# Notes on an antibody Fv against a bacterial holo-ACP synthase

## The target and its site

The target is holo-[acyl-carrier-protein] synthase from Nitrospirales, and the sequence below may be one domain of it. The enzyme attaches the phosphopantetheine arm of coenzyme A to acyl carrier protein.

Target: MIIGIGIDLVRIDRLQAIATRWEDRFLARVYTCAERDECFARATPFPALAGRFALKEAMFKALGTGWNSGISWVEVEVFTDGTGKPMIRTSGKVHELLDSKKASTIHVTASHDGDYAIGQVILTKDDCEK

The binder is an antibody Fv with a heavy and a light chain, each numbered sequentially from its first residue.

Starting design: VH: QVQLQQSGADLVRPGASVKLSCTASGFNVRLKFMHWVKQRPEQGLEWIGRIMAAFGDIKYAPKFQDKATLTADTSSNTAYLQLSSLTSEDTAVYYCGRGSESISWGQGTTLTVSS VL: DIVMTQSQKLMSTSVGDRVSITCKASQIVGDDLAWYQQKPGQSPKPLIYLASKRQTGVPDRFTGSGSGTDFTLTINNVQSDDLADYFCLQRFDPPYTFGAGTKLELK

This is the structural model for those sequences.
């Protein structure tokens, strides 16, 4: 059963400008060490960073929460499996919110083309998981 | 363990150029903002600039824009500060730093410019 | 350029005292203010970032406070190992700039 859906669209050039202006103070606030290591290993890191930013925003939209709820960007960690498929791992208050909504599975996808990256999150409740 | 190892003390003549090195271990220099500062007793600490090699971004303080060149070599995991047209005003201790929420500095390189 | 002013160049103290070191910015820097400790012959060591957050491994007796333009580093229960120079650094607007430092010494 679907219990939440979120989508977000991110301008790659705007994200890059913020990262250049604020450096580690922005990057470390938004991305985990693992996310930064993975994205910066790529020849063109900002599309991947923008995709992860979009997925984090999409997660917050799927949860129906705003930034003033004491949540932090790094509580949503985007990683990839061996095929490059994006996945999300959660911690802190975001994890507590997922538990309170009884979310069993987090479905994610991301893509980028031209100036934009897009991320989508679907939260499902599944009795078969437990 | 994260460490920065800077090149040893150097004595150079006025008018020459010098290239100071900063070798990282425990992290990839390409993936961090690498900073350089100059310290003189009377002038304190001055920020020279920083480089982010992963996306080719270099920023200099205006005072150092025609004096300093920042580069990084991924294969040796080393950041470099090149100083040109050396004068006695360039005599100082130079620190490289790994950017994070704070900047963590190497042990410093003493440069002496003397005839 | 943002000028960072540490009005006290030298402060004399005793072991066990509480000391406050101030730093004032010529423009608003929000909370993008760091504090560094430097001992003779050593590189600067980070103490505080984002005005009030302690770097990992820094003892609880070091606290940072302030925002905007006025910042304070407070050392509670001063130890002999705390006798050093202390610098503020703003990272709000390039070029990043340091205070001139405050030397903490024994009476």
């Amino acid at each position: 059963m679907i219990i939440g859906i979120g989508i977000d669209l991110v301008r790659i050039d705007r994200l890059q400008a913020i990262a250049t202006r604020w450096e580690d103070r922005f990057l470390a606030r938004v991305y985990t060490c693992a996310e930064r290591d993975e994205c910066f290993a790529r020849a063109t890191p900002f599309p991947a960073l923008a995709g992860r930013f979009a997925l984090k925003e999409a997660m917050f939209k799927a949860l129906g929460t705003g930034w003033n709820s004491g949540i932090s960007w790094v509580e949503v960690e985007v990683f990839t499996d061996g095929t490059g498929k994006p996945m999300i791992r959660t911690s802190g208050k975001v994890h507590e919110l997922l538990d309170s909504k009884k979310a069993s599975t987090i479905h994610v996808t991301a893509s980028h083309d031209g100036d934009y990256a897009i991320g989508q999150v679907i939260l499902t409740k599944d009795d078969c998981e437990k | 363990q994260v460490q920065l190892q800077q090149s040893g003390a150097d004595l150079v003549r006025p008018g020459a150029s010098v290239k100071l090195s900063c070798t990282a271990s425990g992290f990839n220099v390409r993936l961090k903002f690498m900073h350089w500062v100059k310290q003189r007793p009377e002038q304190g600490l001055e920020w020279i600039g920083r480089i982010m090699a992963a996306f080719g971004d270099i920023k200099y303080a205006p005072k150092f824009q025609d004096k300093a060149t920042l580069t990084a070599d991924t294969s040796s995991n080393t950041a470099y500060l090149q100083l040109s047209s050396l004068t006695s005003e360039d005599t100082a201790v130079y620190y490289c730093g790994r950017g994070s929420e704070s900047i963590s500095w190497g042990q410093g390189t003493t440069l002496t410019v003397s005839s | 350029d943002i000028v960072m002013t540490q009005s006290q160049k030298l402060m004399s103290t005793s072991v066990g005292d509480r000391v406050s070191i101030t730093c004032k910015a010529s423009q608003i820097v929000g909370d993008d203010l760091a504090w560094y400790q430097q001992k003779p012959g050593q590189s600067p060591k980070p103490l505080i970032y984002l005005a009030s957050k302690r770097q990992t491994g820094v003892p609880d007796r070091f606290t940072g406070s302030g925002s905007g333009t006025d910042f304070t580093l407070t050392i509670n229960n001063v130890q002999s190992d705390d006798l050093a120079d202390y610098f503020c650094l703003q990272r709000f607007d390039p070029p990043y700039t340091f205070g001139a430092g405050t030397k903490l010494e024994l009476k």

Every structure and every outcome in these notes is computed; nothing has been measured at the bench.

The site is mostly helical and chemically mixed. Target F40, A41, P45, F46 and L49 offer a nonpolar surface. The stretch from T20 to A28 sets acidic E23 and D24 among basic R21 and R25, with W22 between them.

In the starting model, heavy L31, M52 and F55 pack on target F40, and F55 also reaches F46. Heavy F33 packs on E23, while heavy R50 forms a salt bridge with E23 and its side chain hydrogen-bonds to the backbone of T20. On the light chain, R91 pairs with E23 and D24, D93 pairs with R21, F92 packs on W22, and Y96 hydrogen-bonds to E23 and R25. This design is the first incumbent.

## Around target E23: heavy 33, heavy 50 and light 91

Trial 1 combines three substitutions: heavy F33→I, heavy F55→L and light R91→Y. It ranks far worse, and the incumbent stays. The old side chains pack on E23 (F33), pack on F40 and F46 (F55), and pair with E23 and D24 (R91). With all three replaced, the model finds no dependable placement for the binder. Two aromatic rings and a positive charge disappear together, so the blame cannot be divided.

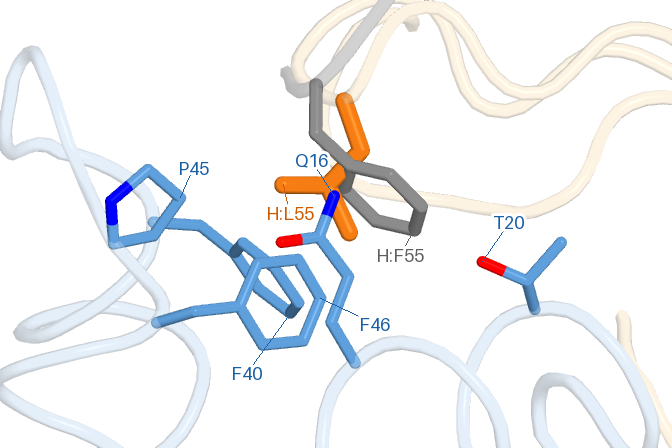
Heavy F55→L near target F40, P45 and F46, laid onto the earlier design's pose; the old side chain is gray, the new one orange and the target's residues blue. Each close-up shows one of several predicted models, with close polar atoms joined by dashes; the text follows the consensus of the predictions, so the two can differ.

Trial 2 makes one substitution, heavy R50→V. It ranks worse, so R50 stays. Arginine holds E23 by a salt bridge and T20 by a hydrogen bond to its backbone; valine only grazes E23. Heavy F55 gains packing on A19 and heavy K59 picks up a salt bridge with E23, but the ranking still falls. The likely reason is that valine has neither the charge nor the polarity to replace what arginine does here.

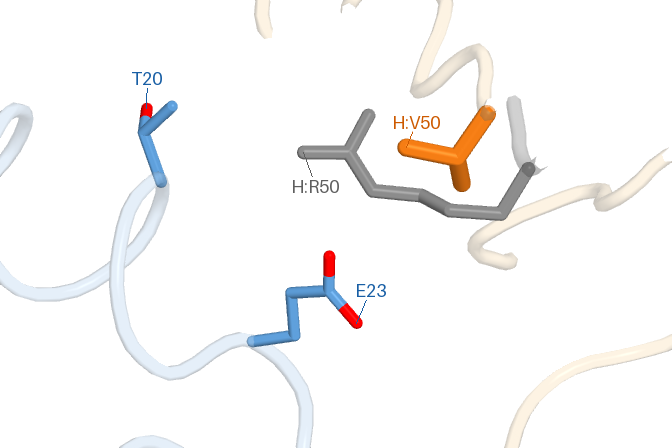
Heavy R50→V beside target T20 and E23.

Trial 3 changes heavy F33→K alone. It ranks far worse and is dropped. Phenylalanine packs on E23, whereas the lysine variant has no reliable modelled pose. Lysine could in principle pair with an acid, so the result suggests that the nonpolar ring matters more here than an opposite charge.

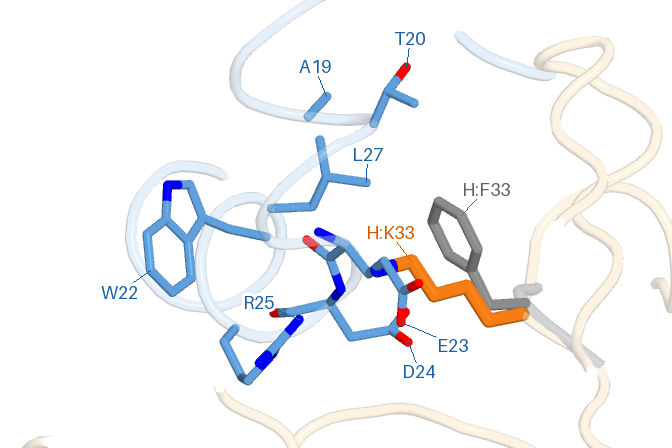
Heavy F33→K among target residues including E23, D24 and L27, laid onto the earlier design's pose.

Trial 4 changes light R91→N alone. This too ranks far worse, leaving the incumbent in place. R91 forms salt bridges with E23 and D24, and its backbone hydrogen-bonds to R25, although its charge also sits close to that like-charged arginine. No trustworthy pose remains with asparagine, which is shorter and neutral; losing the charge that faces two acids is the probable cause.

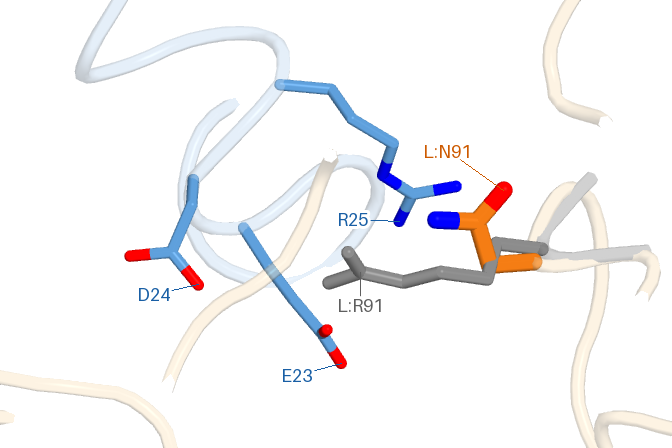
Light R91→N near target E23, D24 and R25, laid onto the earlier design's pose.

Trial 5 returns to heavy 33 with F33→Q. The outcome is again far worse, and F33 remains. Glutamine is polar and uncharged, yet the model loses its footing just as it does with lysine. The shared feature of the two is the missing nonpolar ring, which is the simplest inference for both.

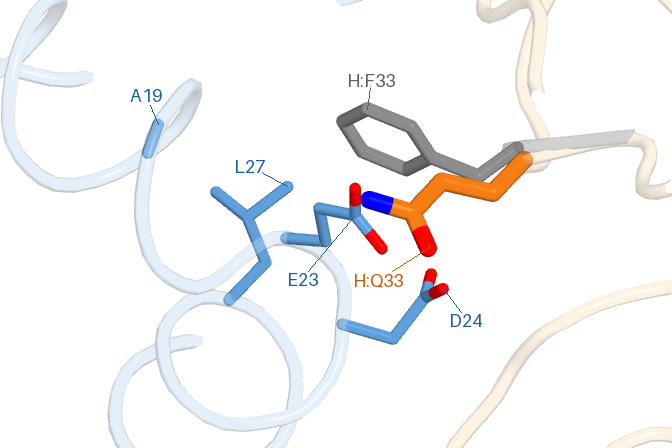
Heavy F33→Q near target A19, E23, D24 and L27, laid onto the earlier design's pose.

## The surrounding loops: from target W22 to A28

Trial 6 joins heavy L31→I, heavy S100→M and light F92→S. It ranks far worse; none is kept. Heavy I31 still packs on F40, and heavy M100 makes only slight contact with E23, where S100 had grazed D24. Light S92 keeps the backbone hydrogen bond to R21 but no longer packs on W22. That lost aromatic contact is the clearest change, though the trial does not isolate it.

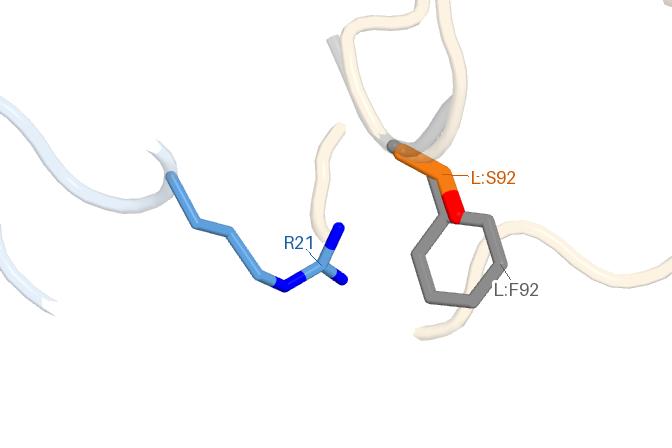
Light F92→S near target R21, with the old binder laid onto the new pose.

Trial 7 is a single substitution, heavy D57→I. It ranks worse, and D57 stays. Both residues pack on T20, and heavy F55 even gains contacts with L27 and P45. Light Y96 loses its hydrogen bond to R25. These contacts do not clearly explain the drop; the trial shows only that a nonpolar residue is no improvement on aspartate here.

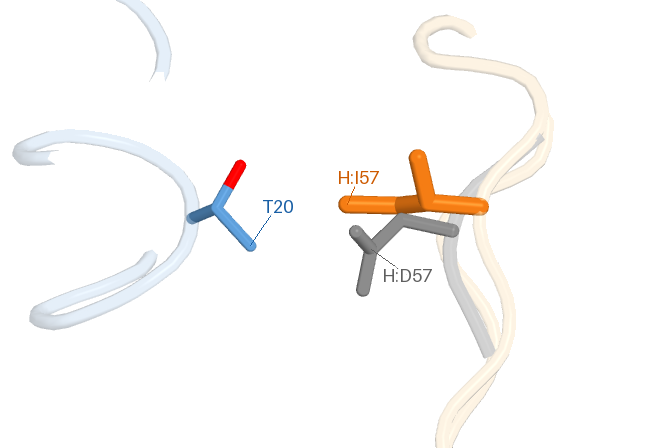
Heavy D57→I beside target T20.

Trial 8 brings together heavy E101→D, light L50→F and light R91→L. It ranks far worse, and the incumbent is unchanged. E101 packs on A28, L50 has no steady contact, and R91 carries the salt bridges to E23 and D24. The new model offers no reliable pose. Leucine at 91 removes the positive charge, as asparagine does, so the result is consistent with trial 4 without isolating that substitution.

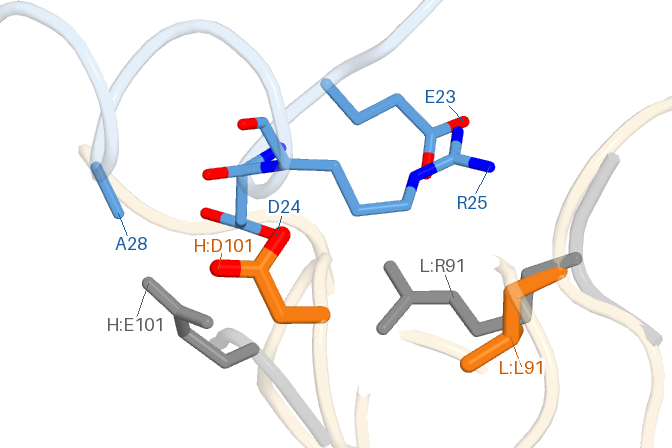
Light R91→L and heavy E101→D near target E23, D24, R25 and A28, laid onto the earlier design's pose.

Trial 9 contains heavy R30→K, heavy R50→Q and light D32→T. It ranks far worse, so all three are set aside. R30 hydrogen-bonds to the backbone of F40, R50 holds T20 and E23, and D32 lightly touches W22 and R25. None of the replacements has a dependable placement. Glutamine lacks the charge for a salt bridge with E23, which may contribute, but the other two changes cloud the reading.

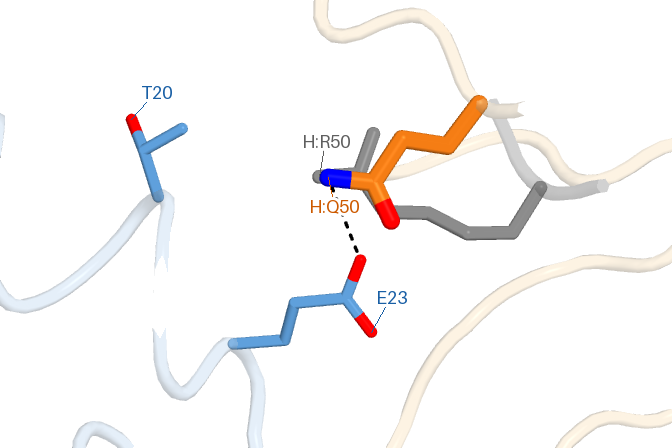
Heavy R50→Q beside target T20 and E23.

## The CDR-H1 tip, CDR-H3 and light 96

Trial 10 pairs heavy R30→K with heavy S100→G and light Y96→R. It ranks better, and all three carry forward in the new incumbent. K30 only brushes F40, A41 and R42, giving up the earlier hydrogen bond. G100 gains a backbone hydrogen bond to D24, and R96 exchanges tyrosine's hydrogen bonds for a salt bridge with E23. Nearby, heavy L31 now packs on D37 and A41, and heavy K32 pairs with D37, while light R91 loses its salt bridge to E23 and its backbone bond to R25. A positive charge facing E23 plausibly helps, but the gain belongs to the set.

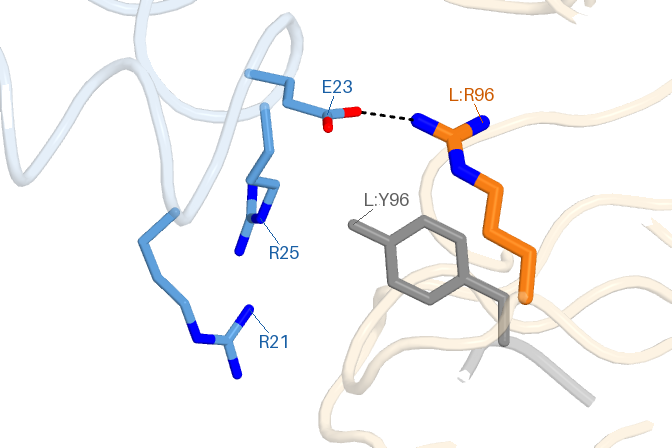
Light Y96→R near target R21, E23 and R25.

Trial 11 applies heavy F55→I, light D32→S and light D93→L to this incumbent. It ranks worse and is not adopted. I55 still packs on F40 and F46, and adds P45. The light chain gives up two salt bridges, D32 with R25 and D93 with R21; L93 merely packs on R21. The new contacts of heavy L31 and K32 with D37 also vanish. Losing two negative charges opposite arginines is a reasonable explanation, though not a separated one.

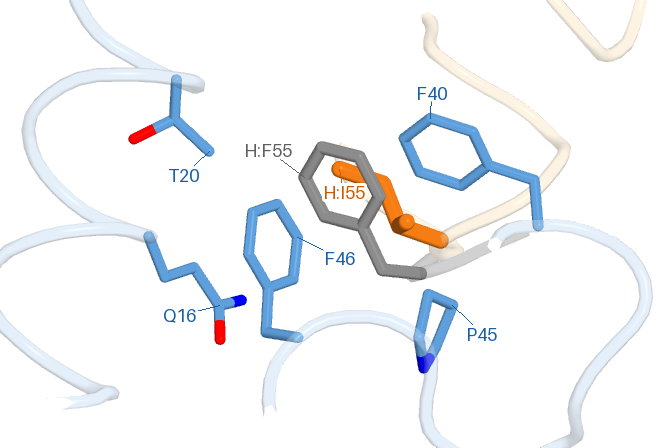
Heavy F55→I near target residues including F40, P45 and F46.

Trial 12 groups heavy K30→Y, heavy F33→H and heavy E101→A. It ranks far worse, and the incumbent stands. F33 packs on E23 and L27 in this design, while K30 and E101 make only light contacts. No reliable pose survives. Histidine is more polar than phenylalanine, which may suit the nonpolar contact with L27 less well, but three changes are entangled.

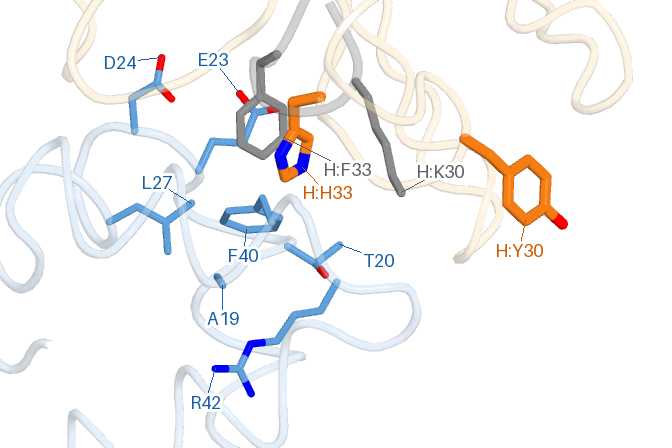
Heavy F33→H and heavy K30→Y among target residues including E23, L27, F40 and R42.

Trial 13 makes one substitution, heavy L31→Y. It ranks better, and Y31 joins the incumbent. Leucine and tyrosine both pack on D37, F40 and A41, so the partners do not change. Heavy K32 loses its salt bridge with D37, and light R91 no longer packs on R25. The gain probably comes from tyrosine's larger, aromatic side chain against F40 and its neighbors.

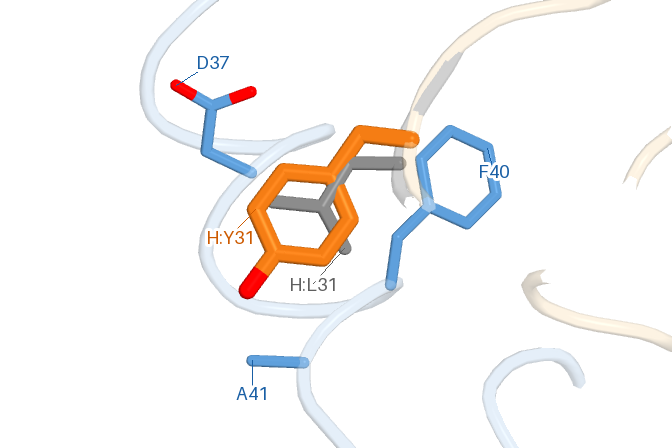
Heavy L31→Y near target D37, F40 and A41.

## The CDR-H2 ridge and its neighbors

Trial 14 combines heavy R50→K, heavy F55→S and light D31→G. It ranks far worse, and nothing is kept. K50 preserves the salt bridge with E23 and the hydrogen bond to T20's backbone. S55 still touches F40 and F46, but with a much smaller, polar side chain, and G31 abandons a salt bridge with R25. Heavy Y31 also loses D37 and A41. New polar contacts to D24, E23 and T20 do not rescue the ranking. The lost ring and lost negative charge are both plausible causes.

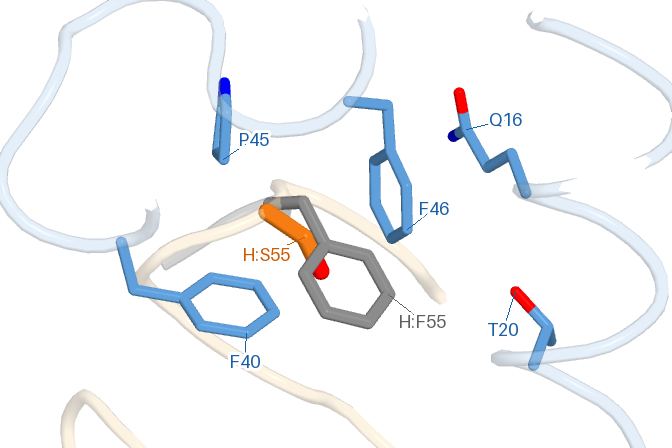
Heavy F55→S near target residues including F40, P45 and F46.

Trial 15 reverts one position, heavy G100→S. It ranks worse, so glycine stays. G100 makes a backbone hydrogen bond to D24; S100 only grazes that residue. Glycine's lack of a side chain may let the backbone come close enough for this bond.

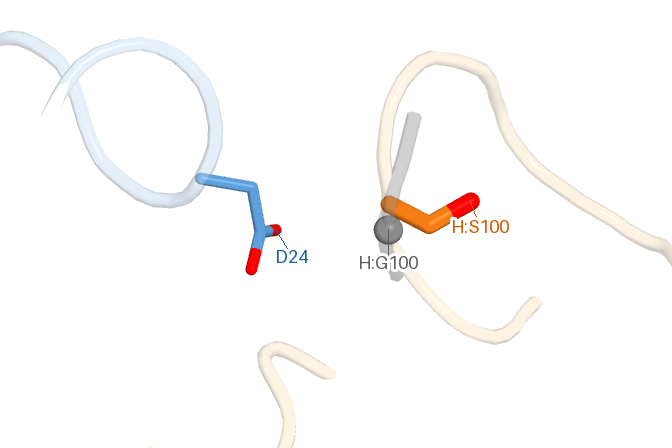
Heavy G100→S beside target D24.

Trial 16 joins heavy K30→R, heavy A54→V and light R96→K. It ranks better, and all three are carried forward. R30 has no steady contact. V54 packs on F40 as alanine does, and K96 keeps the salt bridge with E23. Heavy F55 gains A19, L27 and L49, while Y31 gives up D37 and A41. Valine's larger nonpolar side chain may strengthen this patch, but the trial cannot separate it from its companions.

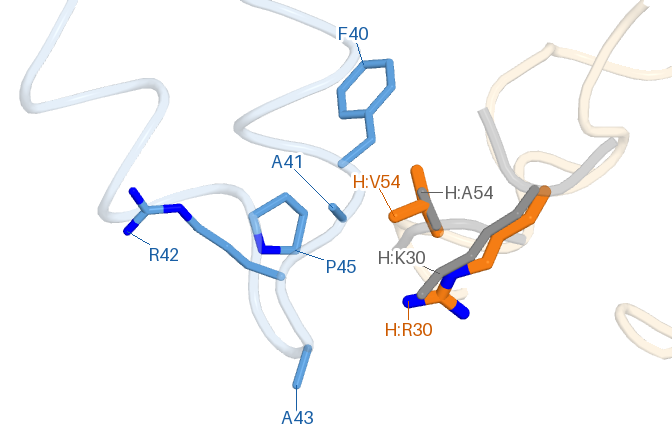
Heavy A54→V and heavy K30→R near target residues including F40, R42 and P45.

This last incumbent is the best design overall, and it ranks far better than the start. It differs by heavy L31→Y, A54→V and S100→G, and light Y96→K; heavy 30 is arginine again. Its interface is modelled with confidence, but whether it binds is unknown.

Final design: VH: QVQLQQSGADLVRPGASVKLSCTASGFNVRYKFMHWVKQRPEQGLEWIGRIMAVFGDIKYAPKFQDKATLTADTSSNTAYLQLSSLTSEDTAVYYCGRGGESISWGQGTTLTVSS VL: DIVMTQSQKLMSTSVGDRVSITCKASQIVGDDLAWYQQKPGQSPKPLIYLASKRQTGVPDRFTGSGSGTDFTLTINNVQSDDLADYFCLQRFDPPKTFGAGTKLELK

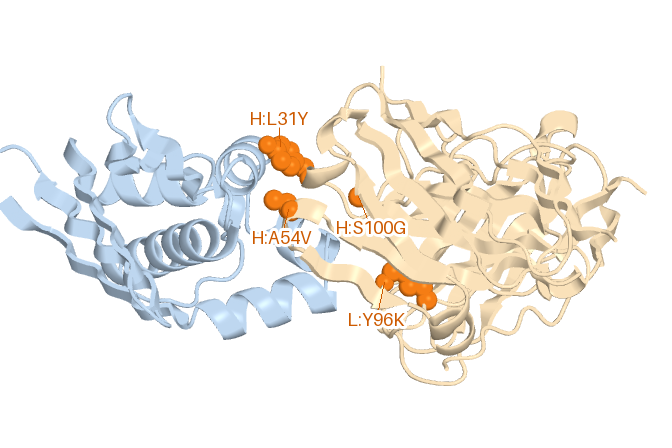
The whole final complex, with the target pale blue, the binder pale orange and the side chains that differ from the start shown as orange spheres.

## What this target wants from a binder

The predictions favor a nonpolar heavy-chain surface over target F40 and its neighbors. Tyrosine at heavy 31 has the support of a single-substitution trial. Valine at 54 is favored only as part of a set. Phenylalanine at 55 is the sensible default, since every trial replacing it fares worse, though always alongside other changes.

Around E23 and D24, they favor keeping heavy F33 and positive charge at heavy 50 and light 91. Lysine or glutamine at 33, valine at 50 and asparagine at 91 each lower the ranking on their own. Lysine at 50 keeps the key polar contacts, but its one trial is confounded. At light 96, arginine and lysine both pair with E23 in sets that rank better, so a positive charge looks suitable there.

Heavy G100 is favored over serine, and heavy D57 over isoleucine, though the reason at 57 is unclear. On the light chain, acids at 31, 32 and 93 face target R25 and R21, and F92 covers W22; keeping them is prudent, though none is tested alone. Above all, the predictions advise against trading the ring at heavy 33 for a polar side chain, or removing the positive charges that face E23 and D24.